The starting design is a 65-residue minibinder that lays two helices against a helical face of its target, phosphoribosyl-ATP pyrophosphatase from Clostridiaceae bacterium.

Target sequence: MQKENNILEDLYELSEDRRKNRVVASYTNYLQDRGPDYITRKVGEESLELILALKDRNREDIIHEAADVLYHLTVALEDANIRWSEISEELKIRRKNDDDKYNVKEQHNY

Starting design: GYTEEERKELKKEDMKELKENQKRIEKKFNELIKKAGGDERENLKALLEASRAFFKSQAKIIKSQ

A model of the two together, with the target as the first chain:
């Protein structure tokens, strides 16, 4: 049983479950009811908070705001019906291409 | 779906929330700018302007709903 040793997949499945099984006072349900423009706004706001935490170099704030970004991004992806595995595949492609193109970048980007 | 009256109330709530969040974020910007000097301060000021543009865009979206 490959189980959710990946919290991001757990959060995605939680979002899916909340659509089927509403929970009183659920923030996830609230986001889903408000829809993609509201969710996108939250992603933007939390991203600004993360940027500020990173510039301040405050470890606790960085963890907090990064978690907030990842949570809201997960709800946004689930709303768009895009699974984390699709994101992982894109990143694997970029990692392979970076290995192949690293020397070209060095030659061009001084 | 939401009724016309519910939409008007959500719009008011969204604008209030947006302004409160912008105020909180700008306070953090100002604290970092106060500590910073030289290029770091100028970079933070440029980021603050980008933040303002983001909030202005979101306000327009809320008003159009």

The binder's first helix forms salt bridges from Asp14, Glu17 and Lys35 to target Arg34, Lys42 and Asp56, respectively, and from Arg24 and Lys28 to target Glu49. Binder Ile25, Phe29, Phe54 and Phe55 cover a nonpolar patch around target Leu48 and Leu52, while the end of the second helix meets target Arg41. All structures and outcomes described here are computational predictions, with no experimental measurement behind them.

## Step 1: F29L and F54A

With F29L and F54A, the design scores far below the start. Binder Phe29 originally rests on target Leu52, and Phe54 spans target Gly44, Glu45 and Leu48. The variant has no reliably predicted placement. Lost nonpolar surface is a plausible cause, though this pair cannot separate the two substitutions.

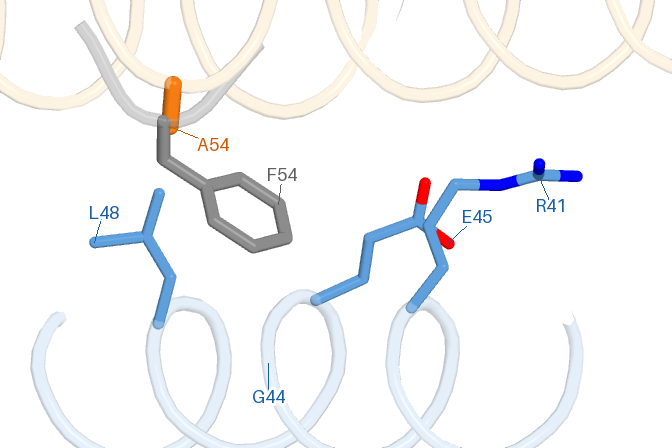
F54A beside target Arg41, Gly44, Glu45 and Leu48, with the old side chain in gray, the new one in orange and target residues in blue. Only one of the repeated predictions is pictured each time, with dashes for its possible hydrogen bonds; the text goes by what most predictions agree on, which may be fewer bonds.

## Step 2: L18F and R24H

Predicted affinity is lower with L18F and R24H. Binder residue 18 only grazes target Arg41 and Glu45, whether leucine or phenylalanine. The shorter, mostly neutral His24 replaces a salt bridge to target Glu49 with a hydrogen bond, which may hold less well. Contacts around target Arg41 also rearrange, so the cause is uncertain.

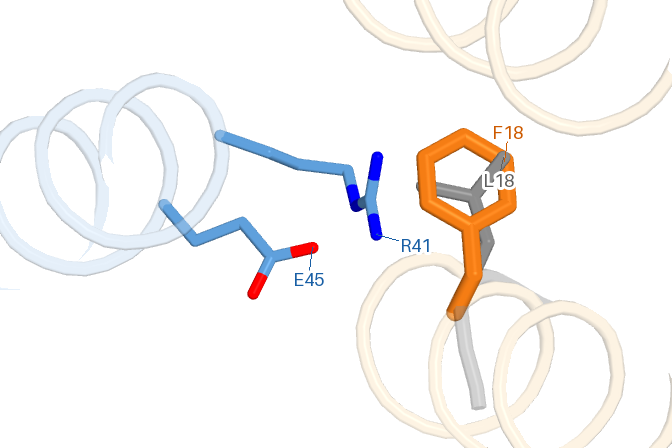
L18F near target Arg41 and Glu45.

## Step 3: F54I

F54I alone scores far below the start, which remains the running best. The binder again cannot be placed with confidence. Target Gly44 has no side chain and leaves room for the flat ring of Phe54 to lie against the helix. Isoleucine is also hydrophobic, but its shorter, branched shape probably cannot fill that space.

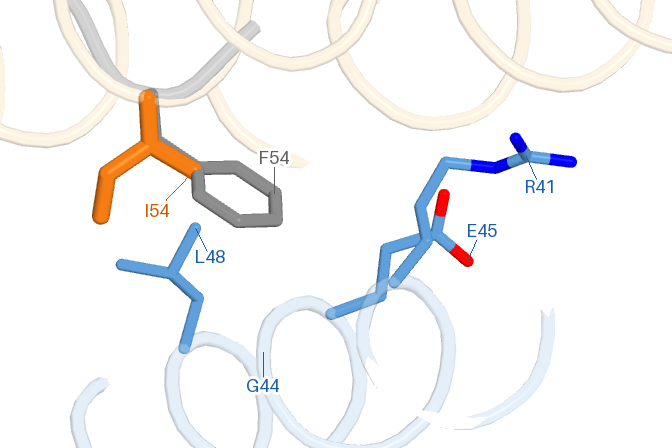
F54I beside target Arg41, Gly44, Glu45 and Leu48.

## Step 4: K28Q

K28Q raises predicted affinity and becomes the running best. Binder Gln28 exchanges the lysine's salt bridge to target Glu49 for a hydrogen bond and stays against target Leu52. Binder Ile25 now reaches Leu52 too, while binder Leu47 loses touch with target Lys55. With Arg24 already balancing the charge of Glu49, a neutral amide may better suit this edge of the nonpolar patch.

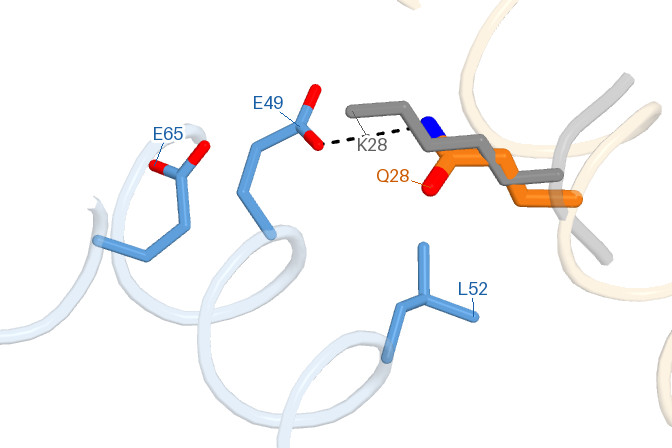
K28Q with target Glu49, Leu52 and Glu65.

## Step 5: E9K

The charge reversal E9K leaves predicted affinity essentially unchanged and is not kept. Neither side chain at this first-helix position makes lasting contact with the target, which may explain why the sign of the charge matters little.

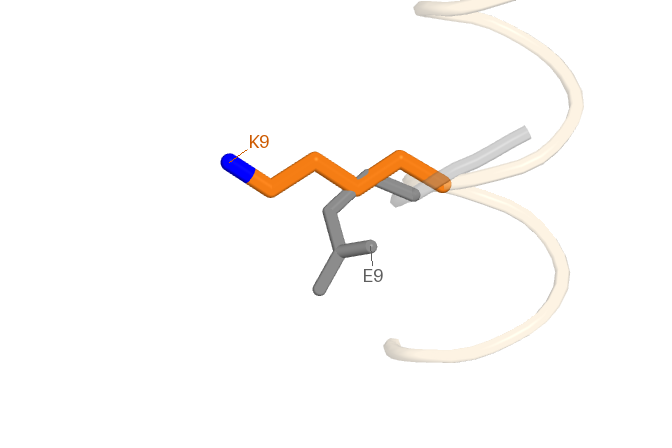
E9K, with no target residue close enough to be drawn.

## Step 6: Y2F

Y2F scores about level with the running best and is set aside. In the binder's N-terminal loop, both rings lean against target Asp33 and Arg34, so the tyrosine hydroxyl appears to add little.

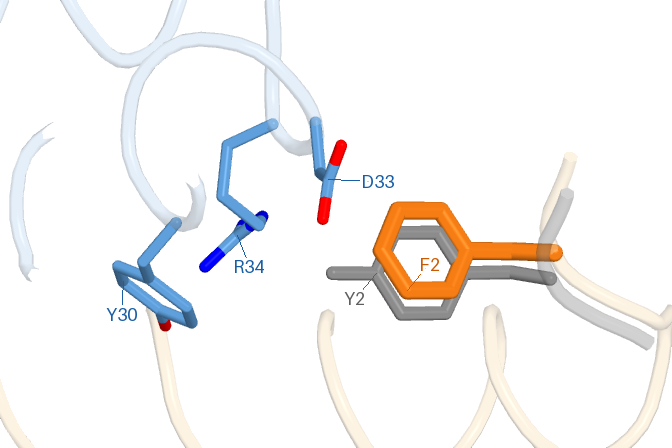
Y2F near target Tyr30, Asp33 and Arg34.

## Step 7: R24M and F29L

Together, R24M and F29L score below the running best. Binder Leu29 preserves the contact with target Leu52, but uncharged Met24 cannot form a salt bridge and only brushes target Glu49. Binder Tyr2 and Lys35 also lose their links to target Arg34 and Asp56. As in step 2, removing Arg24 accompanies a decline, although neither step isolates it.

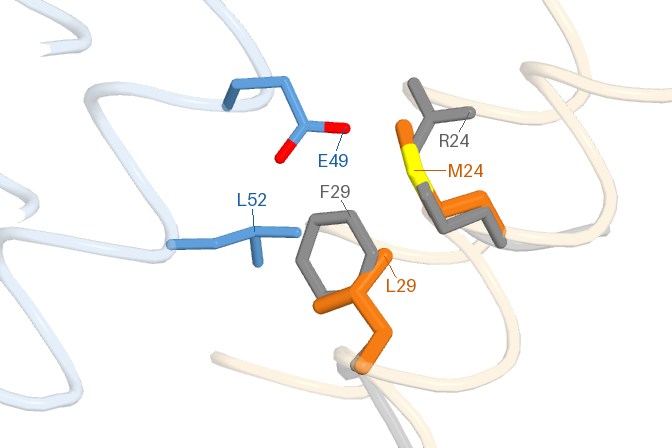
F29L and R24M with target Glu49 and Leu52.

## Step 8: S51Y and I62R

Predicted affinity is far lower with S51Y and I62R. In the running best, the binder's small Ser51 sits against target Leu48 and Ile62 against target Arg41; the variant's position on the target is uncertain. Tyrosine may crowd the center of the interface, and arginine may repel Arg41. Either or both could be responsible.

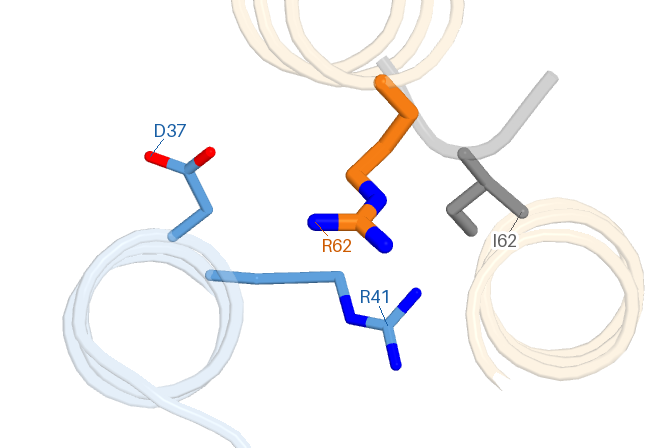
I62R near target Asp37 and Arg41.

## Step 9: F29W and F55V

The combination of F29W and F55V scores far below the running best. The larger Trp29 reaches target Ile51 as well as Leu52, but Val55 loses the phenylalanine's contact with target Leu48. The hydrogen bond from binder Gln28 to target Glu49 also disappears. Added bulk at one position apparently does not compensate for a gap at the other, and may itself disturb the fit.

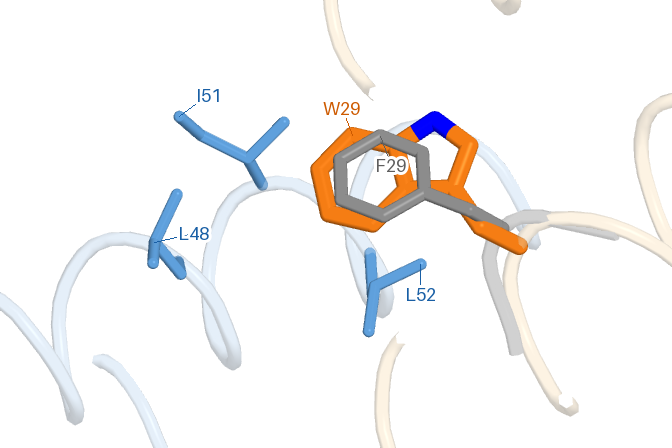
F29W beside target Leu48, Ile51 and Leu52.

## Step 10: I62W

I62W lowers predicted affinity. Binder Ile62 touches only target Arg41, whereas tryptophan extends to target Asp37 and Tyr38, and binder Asp14 and Glu17 gain polar links to Arg41. These additions do not explain the decline, though a bulky ring may be costly to accommodate among charged groups.

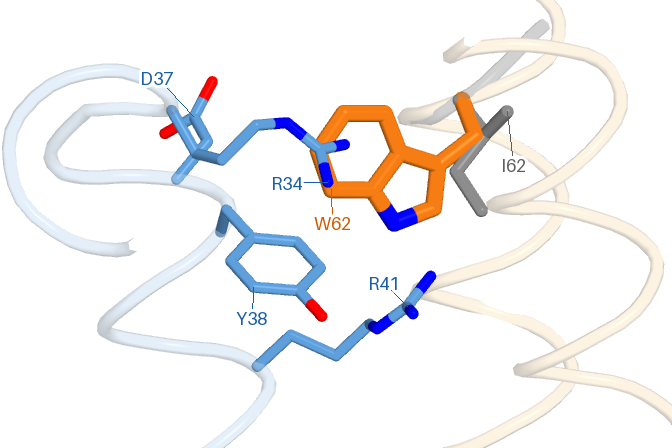
I62W with target Arg34, Asp37, Tyr38 and Arg41.

## Step 11: E9I and K16I

With E9I and K16I, the design scores above the running best and replaces it. Both substitutions put a hydrophobic residue in place of a charged one on the first helix. Neither position engages the target consistently before or after, so contacts do not account for the gain. An effect on the binder's own structure is possible.

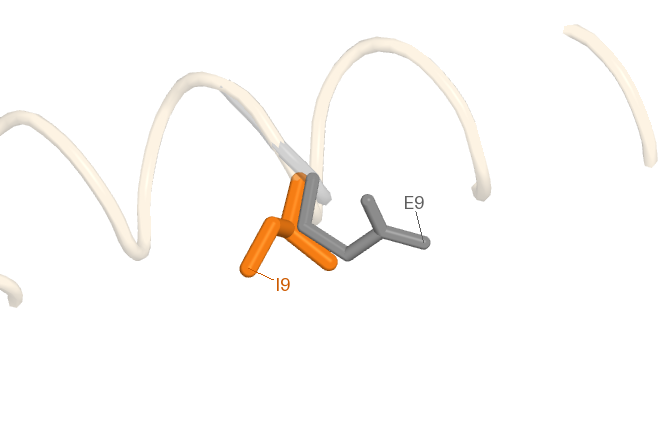
E9I, with no target residue near enough to show.

## Step 12: I62V

Predicted affinity falls with I62V. One methylene shorter than isoleucine, valine scarcely reaches target Arg41, and binder Glu17 ends up near the like-charged target Glu45. Taken with step 10, this suggests that position 62 needs enough length to meet Arg41 without the bulk of tryptophan.

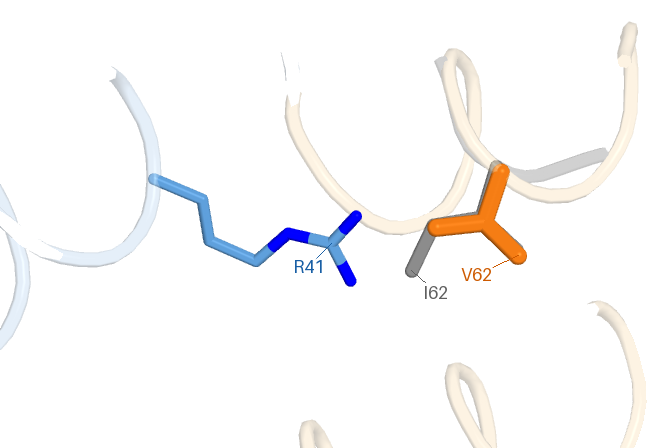
I62V beside target Arg41.

## Step 13: I25V and F55L

The pair I25V and F55L scores far below the running best. Both smaller side chains keep contact with target Leu48, but residue 25 loses target Glu49 and Leu52, and residue 55 loses target Glu45. The hydrogen bonds from binder Asn21 to Glu45 and from Gln28 to Glu49 vanish, as does the salt bridge from binder Lys35 to target Asp56. Underfilling the core seems to loosen the polar contacts around it.

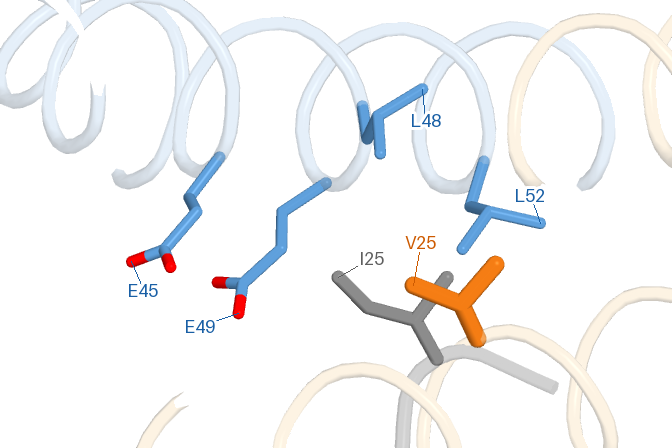
I25V with target Glu45, Leu48, Glu49 and Leu52.

## Step 14: Y2D and I61N

Y2D with I61N makes little difference to predicted affinity, and neither is retained. Binder Asp2 gives up the ring's contacts with target Asp33 and Arg34. Residue 61, formerly just within reach of target Asp37, now forms a hydrogen bond with target Arg41. The changes may offset each other, or both may be minor.

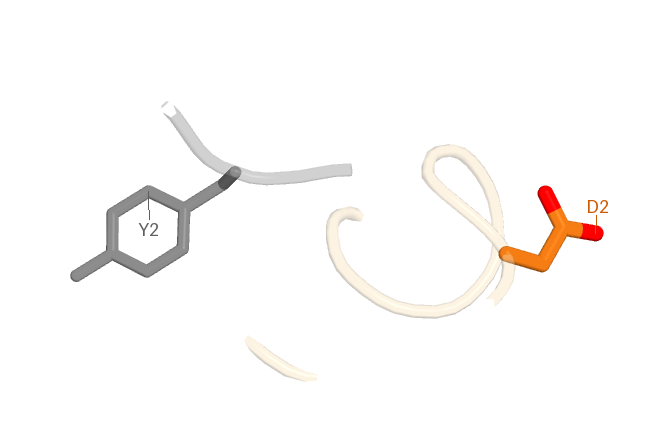
Y2D, with the old binder overlaid on the new pose and no target residue close enough to be drawn.

## Step 15: D39A

D39A scores on a par with the running best and is not carried forward. This second-helix position has no persistent partner on the target as either aspartate or alanine, consistent with a dispensable charge.

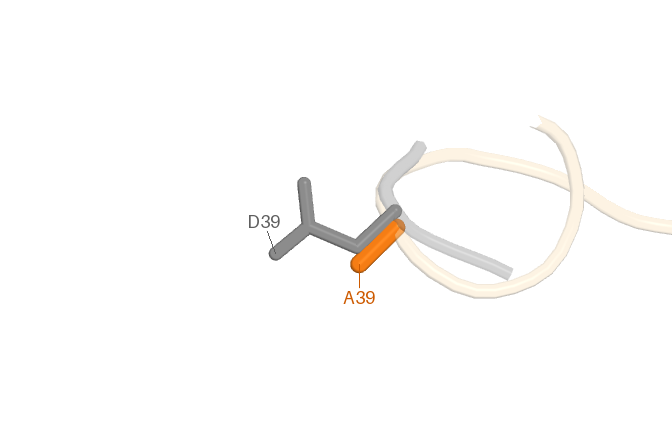
D39A, with no target residue in drawing range.

## Step 16: Q22A and A50G

Predicted affinity is higher with Q22A and A50G, and both are kept. Each shrinks a side chain that makes no sustained contact with the target, while binder Leu47 regains contact with target Lys55. The binder's helices may settle differently against each other, but the contacts give no firm explanation and cannot apportion the gain.

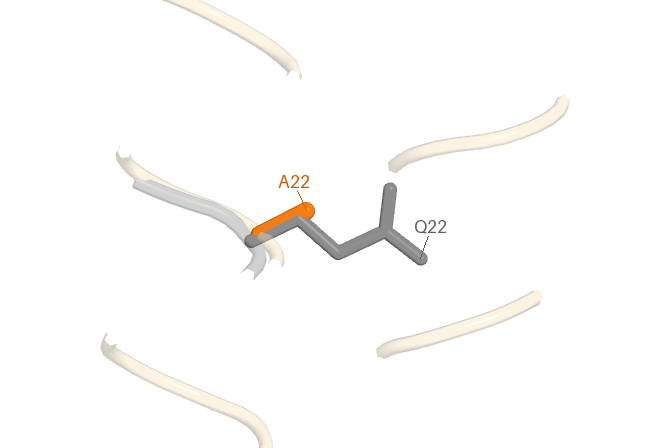
Q22A, with no target residue close enough to appear.

## The final design

The design from step 16 is the best overall and scores far above the start, with a confidently predicted interface. It carries E9I, K16I, Q22A, K28Q and A50G, of which only residue 28 directly engages the target.

Final design: GYTEEERKILKKEDMIELKENAKRIEKQFNELIKKAGGDERENLKALLEGSRAFFKSQAKIIKSQ

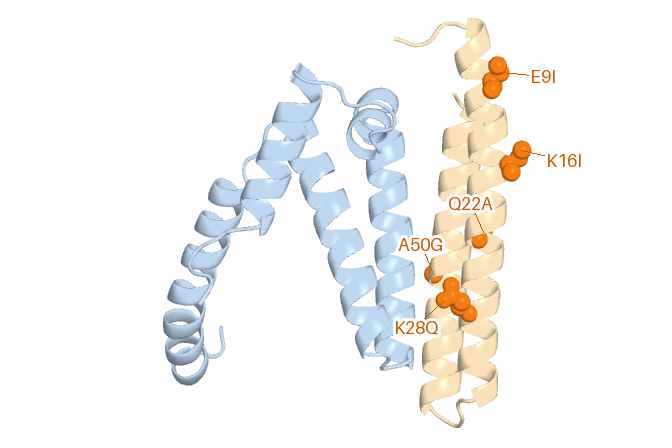
The whole final complex, with the target in pale blue, the binder in pale orange and side chains that differ from the start as orange spheres.

## What the target wants from a binder

The predictions favor a well-filled nonpolar core over target Gly44, Leu48 and Leu52. The clearest requirement is phenylalanine at binder position 54, where even isoleucine is a poor substitute. Evidence from paired substitutions also supports keeping Ile25, Phe29 and Phe55, with a small residue at 51. Position 62 does best with isoleucine against target Arg41, ahead of both valine and tryptophan.

Around the core, the favored arrangement sets binder Arg24 and neutral Gln28 against target Glu49, and Asn21 against target Glu45. Acidic Asp14 and Glu17 face target Arg34, Arg41 and Lys42, although these binder residues and Asn21 are never varied. Positions 2 and 39 appear tolerant, and substitutions away from the interface can help for reasons the contacts do not reveal.

The models argue against shrinking the core side chains, removing the charge at 24, or combining a bulky residue at 51 with a positive charge facing target Arg41. Extra contacts alone do not ensure higher predicted affinity.